User: A tyrosine on one helix of my target, an FMN-dependent NADH:quinone oxidoreductase from candidate phyla bacteria, sits between two helices of a 67-residue minibinder.

Target: MKKVLHIVASPRGAQSRTLRIAAALLEKIKKTHGEIALDTLDLFAEKLPEMNITRVKGKYMLMSGQELSGDAVAAWEEIKAHIARFLAADIIVISTPMWNFGIPYKLKHYIDIVWQPGFMFKYTENGPVGLAAGRKVYVVSTRGGDYTVGTPAEAYDQIVPYLKTVLGWAGITDLNFISGQPMDANSEEGREAKIKAAISAAEKLA

Starting binder: SKEAMYKGKFREFKEDVYEFGPEEFDAEVLKVFIDYAKKLLKYLPDNPELKKLLEELEKRLEEVESQ

A model of the two together, with the target as the first chain:
Amino acid sequence: MKKVLHIVASPRGAQSRTLRIAAALLEKIKKTHGEIALDTLDLFAEKLPEMNITRVKGKYMLMSGQELSGDAVAAWEEIKAHIARFLAADIIVISTPMWNFGIPYKLKHYIDIVWQPGFMFKYTENGPVGLAAGRKVYVVSTRGGDYTVGTPAEAYDQIVPYLKTVLGWAGITDLNFISGQPMDANSEEGREAKIKAAISAAEKLA
Amino acid sequence: SKEAMYKGKFREFKEDVYEFGPEEFDAEVLKVFIDYAKKLLKYLPDNPELKKLLEELEKRLEEVESQ
Repeated sequence: MKKVLHIVASPRGAQSRTLRIAAALLEKIKKTHGEIALDTLDLFAEKLPEMNITRVKGKYMLMSGQELSGDAVAAWEEIKAHIARFLAADIIVISTPMWNFGIPYKLKHYIDIVWQPGFMFKYTENGPVGLAAGRKVYVVSTRGGDYTVGTPAEAYDQIVPYLKTVLGWAGITDLNFISGQPMDANSEEGREAKIKAAISAAEKLA
Repeated sequence: SKEAMYKGKFREFKEDVYEFGPEEFDAEVLKVFIDYAKKLLKYLPDNPELKKLLEELEKRLEEVESQ
């Protein structure tokens, strides 16, 4: 049974166009793989650990080969739980709008907590090695503007190059982007057509 | 190489330490950072930035523990 993690980085809930595309993708994943165990992580409902000096102290205890102690124990139990949840998945679906050309702050916060040395990647004599290899990732996004390859705004997209970099650092090479764009410059019929096209692309990738 | 590996570890460590100022560290934090810096120095013995960072951390620990 495939374990699927759906990371939701959209605060809009049921009216989210991103989540509509993601729902269709998840239905196709179910058809392709049969029974799945779906784990949904809503980042706007989640209380993520803070990036503070206690977290950094614990990081360097671990990187020194020491056991965690003091206030670092509780801080790192939360971090470790999020890392384990990510690494337990065979398939990861990330649903994200574009905010200020990039990913929302909640998704960046989650990535900063999870991408820890010794857990998501490690330094080796042959260079850094990712520890999340073998997972399939889908990134579902919607964008007000049109950032498609070949358009004037292509270079402004900071979702695709960023996620390729950070997921690649973790060893993830099976990375699939599904984008509904543009949303703002269209009529309602035009937006619906772009959503349907993104759903069709998702169904072909799954 | 081991040197390339430890240069990567030092770069990450340096970025984390400089996010905070040394005056923000209590003795426990300083001891953890000093221990790690000494482990890095074993594999980067001629790195002047690392030597300087270790000296700064050790000086700050003496100041904190003498209060």

Does D35N make this binder stickier to the target?

Model: All structures and outcomes here are computed, not measured. Yes, it is predicted to be stickier. Binder Asp35, in helix 2, hydrogen-bonds to target Gln66, whereas Asn35 only grazes Ser64 and Gln66, so the contacts don't explain the gain. This mutant becomes the reference, the design that mutations are added to and compared with.

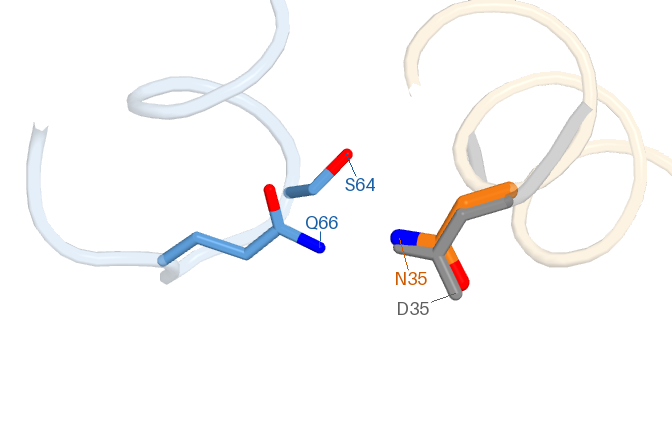
D35N near target Ser64 and Gln66, with the old side chain gray, the new one orange and target residues blue. Throughout, dashed lines are the polar contacts of just the one model drawn; the discussion ignores those that don't recur across predictions.

User: Up, down, or flat: binding after E24P/K39R?

Model: Down, as predicted. Binder loop position 24 loses its faint touch on target Ile53, while Arg39 stays against target Ser64 and adds a hydrogen bond to its backbone. Proline may strain the loop, but neither mutation is tested alone.

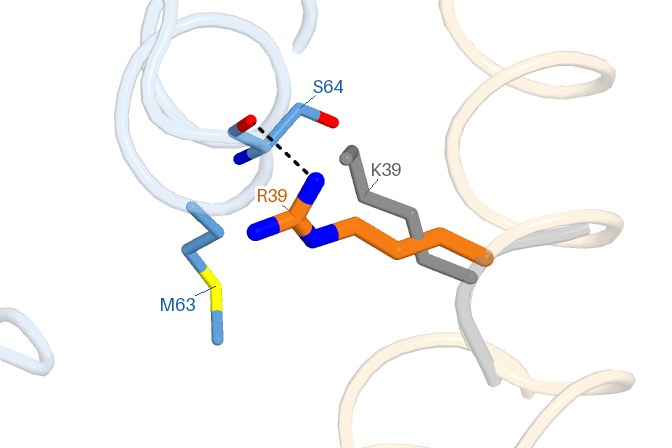
K39R beside target Met63 and Ser64.

User: Does Y36F strengthen the binder's hold?

Model: No, predicted binding gets weaker. Either ring in helix 2 rests against target Tyr60, Met63 and Ser64. The hydroxyl seems to matter, though no contact shows why.

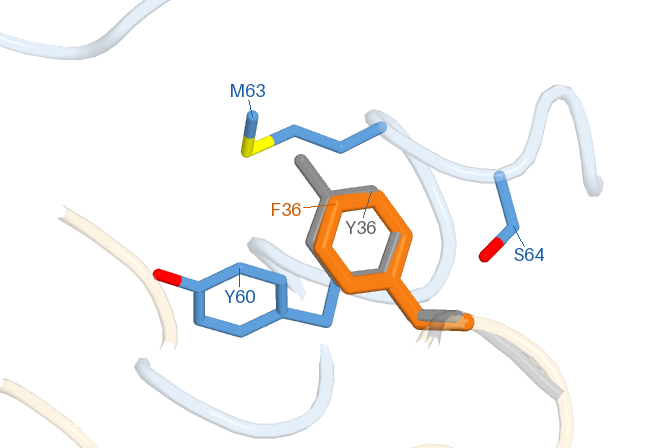
Y36F with target Tyr60, Met63 and Ser64.

User: What's the verdict on F20L/Y36F?

Model: Unfavorable: weaker modelled binding. Binder Phe20, in helix 1, spans target Asn52, Ile53 and Val56, while leucine reaches only Val56. Y36F already hurts alone, so the cost of that lost packing is unclear.

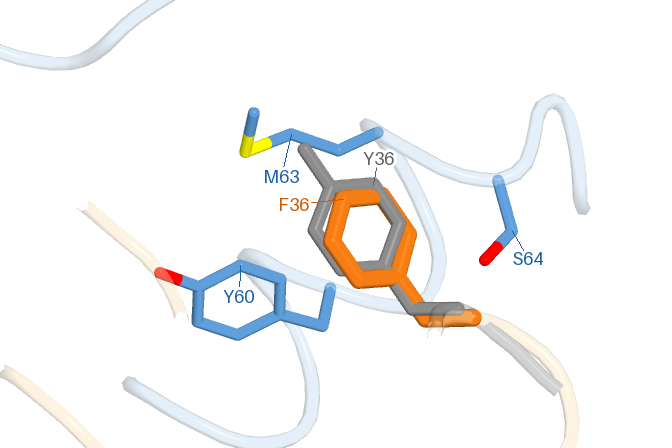
The Y36F half of the pair, with target Tyr60, Met63 and Ser64.

User: Give a verdict on E12K: tighter, looser, or the same?

Model: Looser, by prediction. Binder Glu12, in helix 1, forms a salt bridge with target Lys59, hydrogen-bonds to Tyr123 and lies against Pro117. Lysine gives these up and puts a positive charge near Lys59, probably repelling it.

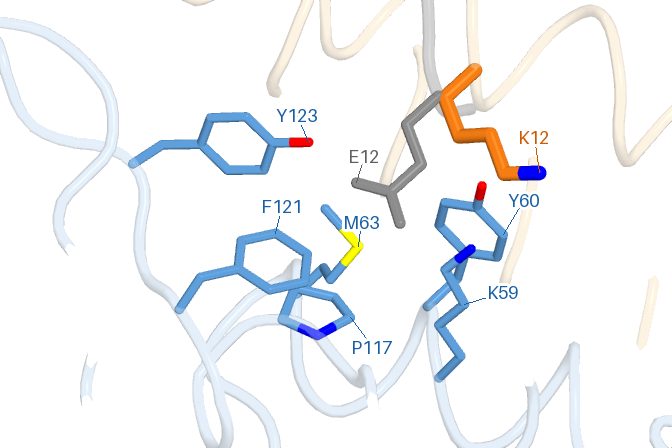
E12K among target Lys59, Pro117 and Tyr123.

User: What happens to affinity with N35K/Y36I?

Model: Predicted affinity falls sharply. Binder position 35 stays at the fringe, but Ile36 misses target Met63, and binder Phe33 loses target Tyr60. A short, branched side chain may fill the ring's space poorly, though the lysine could contribute.

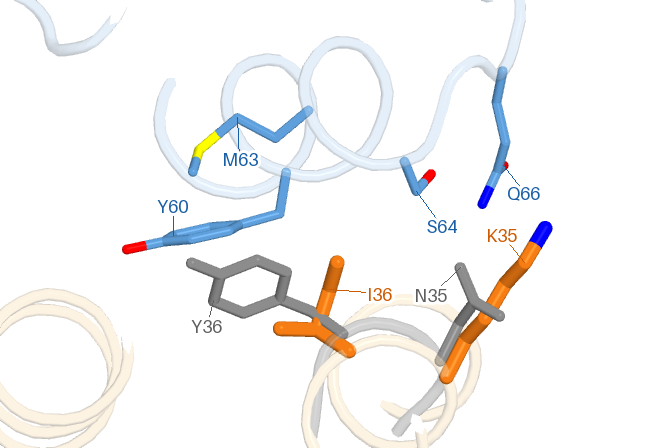
N35K/Y36I facing target Tyr60, Met63, Ser64 and Gln66.

User: Does F13I make the binder stickier?

Model: No, far less sticky in the model. Both side chains touch target Tyr60 from helix 1, so the contacts alone don't explain the drop. Plausibly an aromatic ring fits that tyrosine, or supports the binder's helices, better than isoleucine.

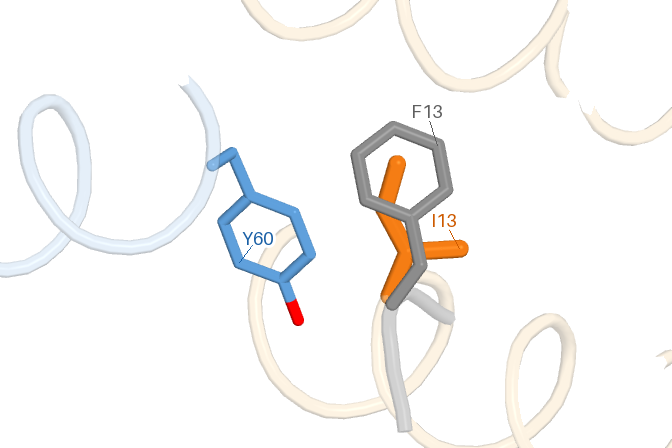
F13I next to target Tyr60.

User: Up, down, or flat after E12Q/V29Y?

Model: Far down, with no reliable bound arrangement predicted. Glutamine removes the charge that pairs with target Lys59, and tyrosine may be too bulky where binder Val29, in helix 2, meets target Ile53 and Lys57. Either could be responsible.

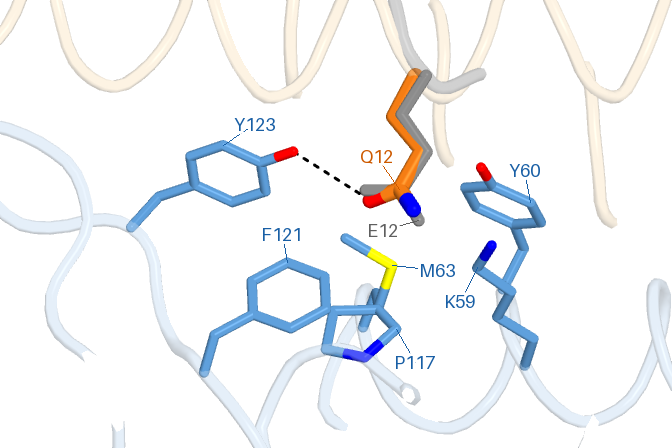
E12Q with target Lys59, Pro117 and Tyr123.

User: Does E24M/Y36R strengthen the hold?

Model: No, computed binding is much weaker, and the binder cannot be placed with confidence. Binder Glu24 hardly meets the target, so I suspect the charged arginine replacing a ring against target Tyr60 and Met63, but the pair doesn't isolate it.

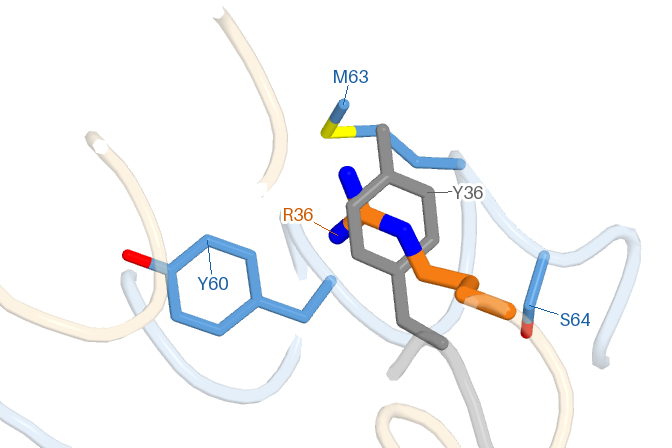
Y36R with target Tyr60, Met63 and Ser64.

User: What's the verdict on D16S/E24L?

Model: Unfavorable: much weaker predicted binding. Binder Asp16, in helix 1, pairs with target Lys59 and hydrogen-bonds to Tyr60. The shorter, neutral serine does neither, and binder Glu12 loses its hydrogen bond to target Tyr123. Binder Leu24 makes no lasting contact, so the broken polar network is the likelier cause.

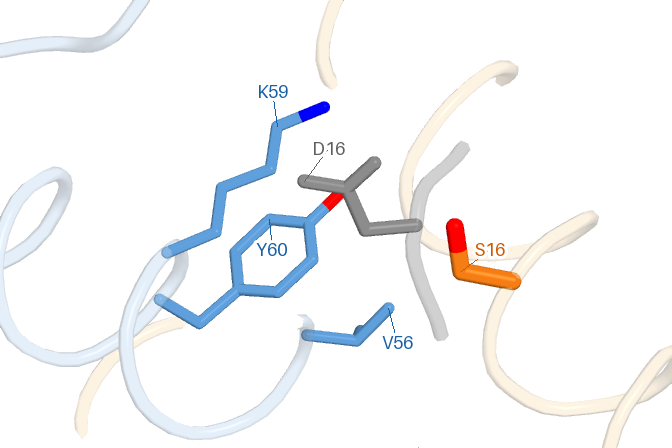
D16S near target Val56, Lys59 and Tyr60.

User: Tighter, looser, or the same with K2I/M5N?

Model: Looser, as modelled. Early in helix 1, binder Ile2 still touches target Glu125, but Asn5 covers only Tyr123 and Thr124, where methionine also reaches Glu125. That shorter reach may account for the loss.

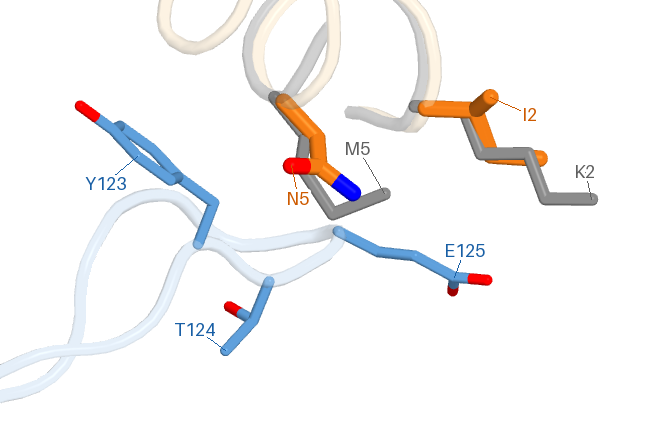
K2I/M5N along target Tyr123, Thr124 and Glu125.

User: What happens to affinity with G8M/K39Q?

Model: Predicted affinity rises. Binder Gly8, in helix 1, scarcely reaches target Tyr123, while methionine lays a nonpolar side chain on Tyr123 and Pro128. Binder Gln39 adds a hydrogen bond to the backbone of target Ser64. Arg39 makes that bond too in a losing mutant, which hints at the methionine without proving it. Both mutations join D35N in the reference.

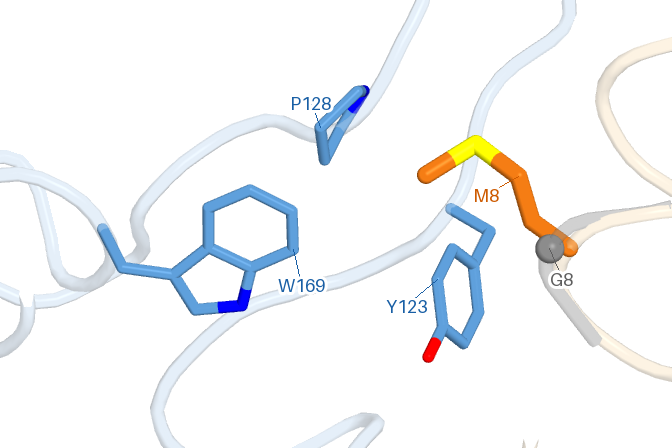
G8M with target Tyr123, Pro128 and Trp169.

User: Does F20L/Y36F make this new reference stickier?

Model: No, it is again predicted to be less sticky. Binder Leu20 loses target Asn52 and Ile53, while Phe36 keeps the tyrosine's neighbors, just as before.

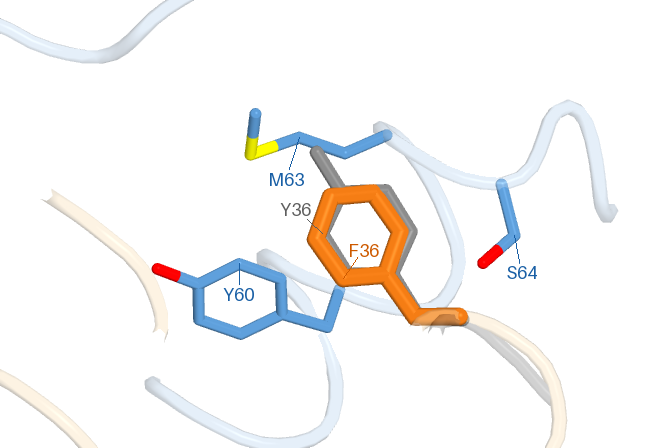
Y36F beside target Tyr60, Met63 and Ser64.

User: Up, down, or flat after F20Y/E28R?

Model: Down, in the prediction. Binder Tyr20 keeps its packing and adds a hydrogen bond to the backbone of target Met51. In helix 2, however, Arg28 trades a salt bridge with target Lys57 for neighboring positive charges, which probably outweighs any gain.

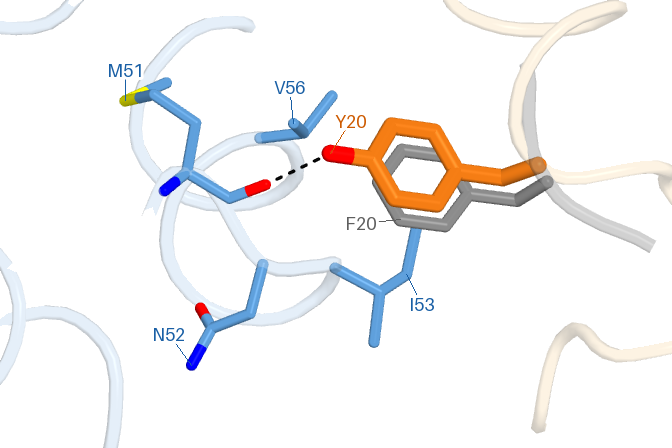
F20Y with target Met51, Asn52, Ile53 and Val56.

User: Does V32L/F33W strengthen the hold?

Model: No, modelled binding gets far weaker. Binder Leu32 still meets target Lys57, Tyr60 and Met61, while Trp33 keeps Ile53 and Tyr60 but loses Val56. Enlarging both helix 2 residues may crowd a snug fit.

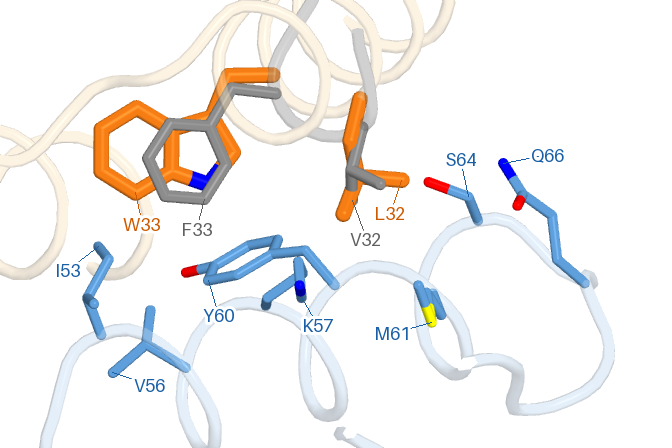
V32L/F33W facing target Ile53, Val56, Lys57, Tyr60 and Met61.

User: What's the verdict on E19A/E49D?

Model: Favorable: stronger predicted binding. Neither binder position, 19 in helix 1 or 49 in helix 3, touches the target consistently before or after, so contacts offer no explanation. Both mutations enter the reference.

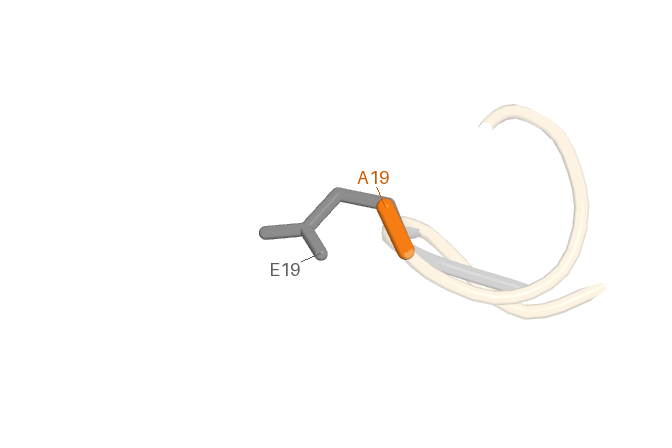
E19A, with no target residue close enough to draw.

User: Tighter, looser, or the same with K2Y?

Model: About the same, as computed. Lysine and tyrosine both lean on target Glu125, suggesting a tolerant position. The reference keeps Lys2.

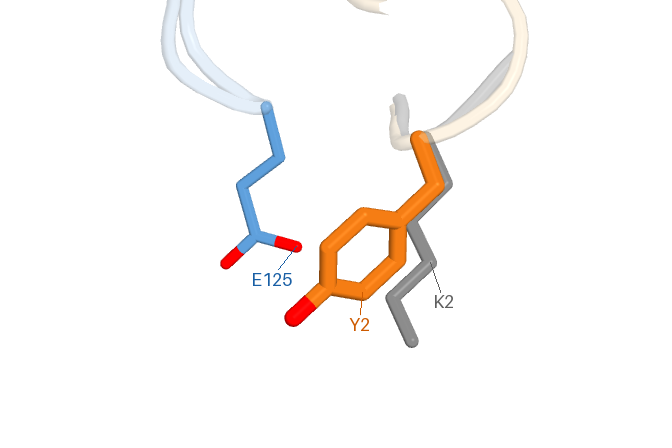
K2Y beside target Glu125.

User: Which design is best overall, and what does this target want?

Model: The best carries G8M/E19A/D35N/K39Q/E49D. It is predicted to bind far better than the start, with a confidently modelled interface.

Final binder: SKEAMYKMKFREFKEDVYAFGPEEFDAEVLKVFINYAKQLLKYLPDNPDLKKLLEELEKRLEEVESQ

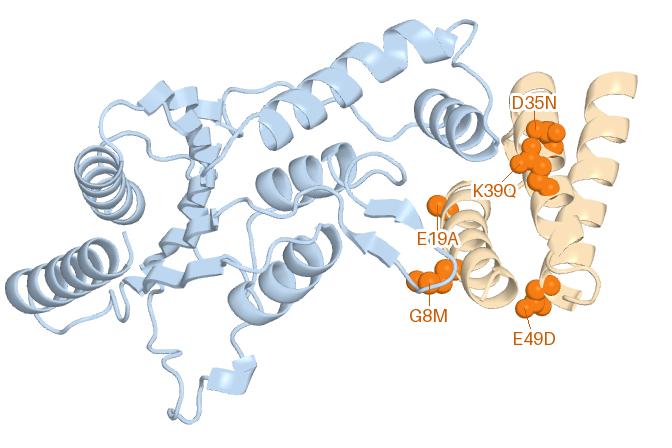
The final complex, with the target pale blue, the binder pale orange and side chains that differ from the start as orange spheres.

The predictions favor aromatic rings around target Tyr60, supplied by binder Phe13, Phe33 and Tyr36, the last with its hydroxyl. Alongside them, binder Phe20 covers target Ile53 and Val56, and compact Val29 and Val32 sit against the same helix.

They also favor acids facing the target's lysines: binder Glu12 and Asp16 at Lys59, and Glu28 at Lys57. At the edges, the preferred design has binder Met5 and Met8 on target Tyr123, and neutral amides at 35 and 39 near target Ser64.

They disfavor positive charge beside those lysines, loss of the rings, and extra bulk at binder positions 29, 32 and 33. The evidence is clearest at 12, 13, 35 and 36, where single mutations isolate the effect; the other preferences are inferred from pairs.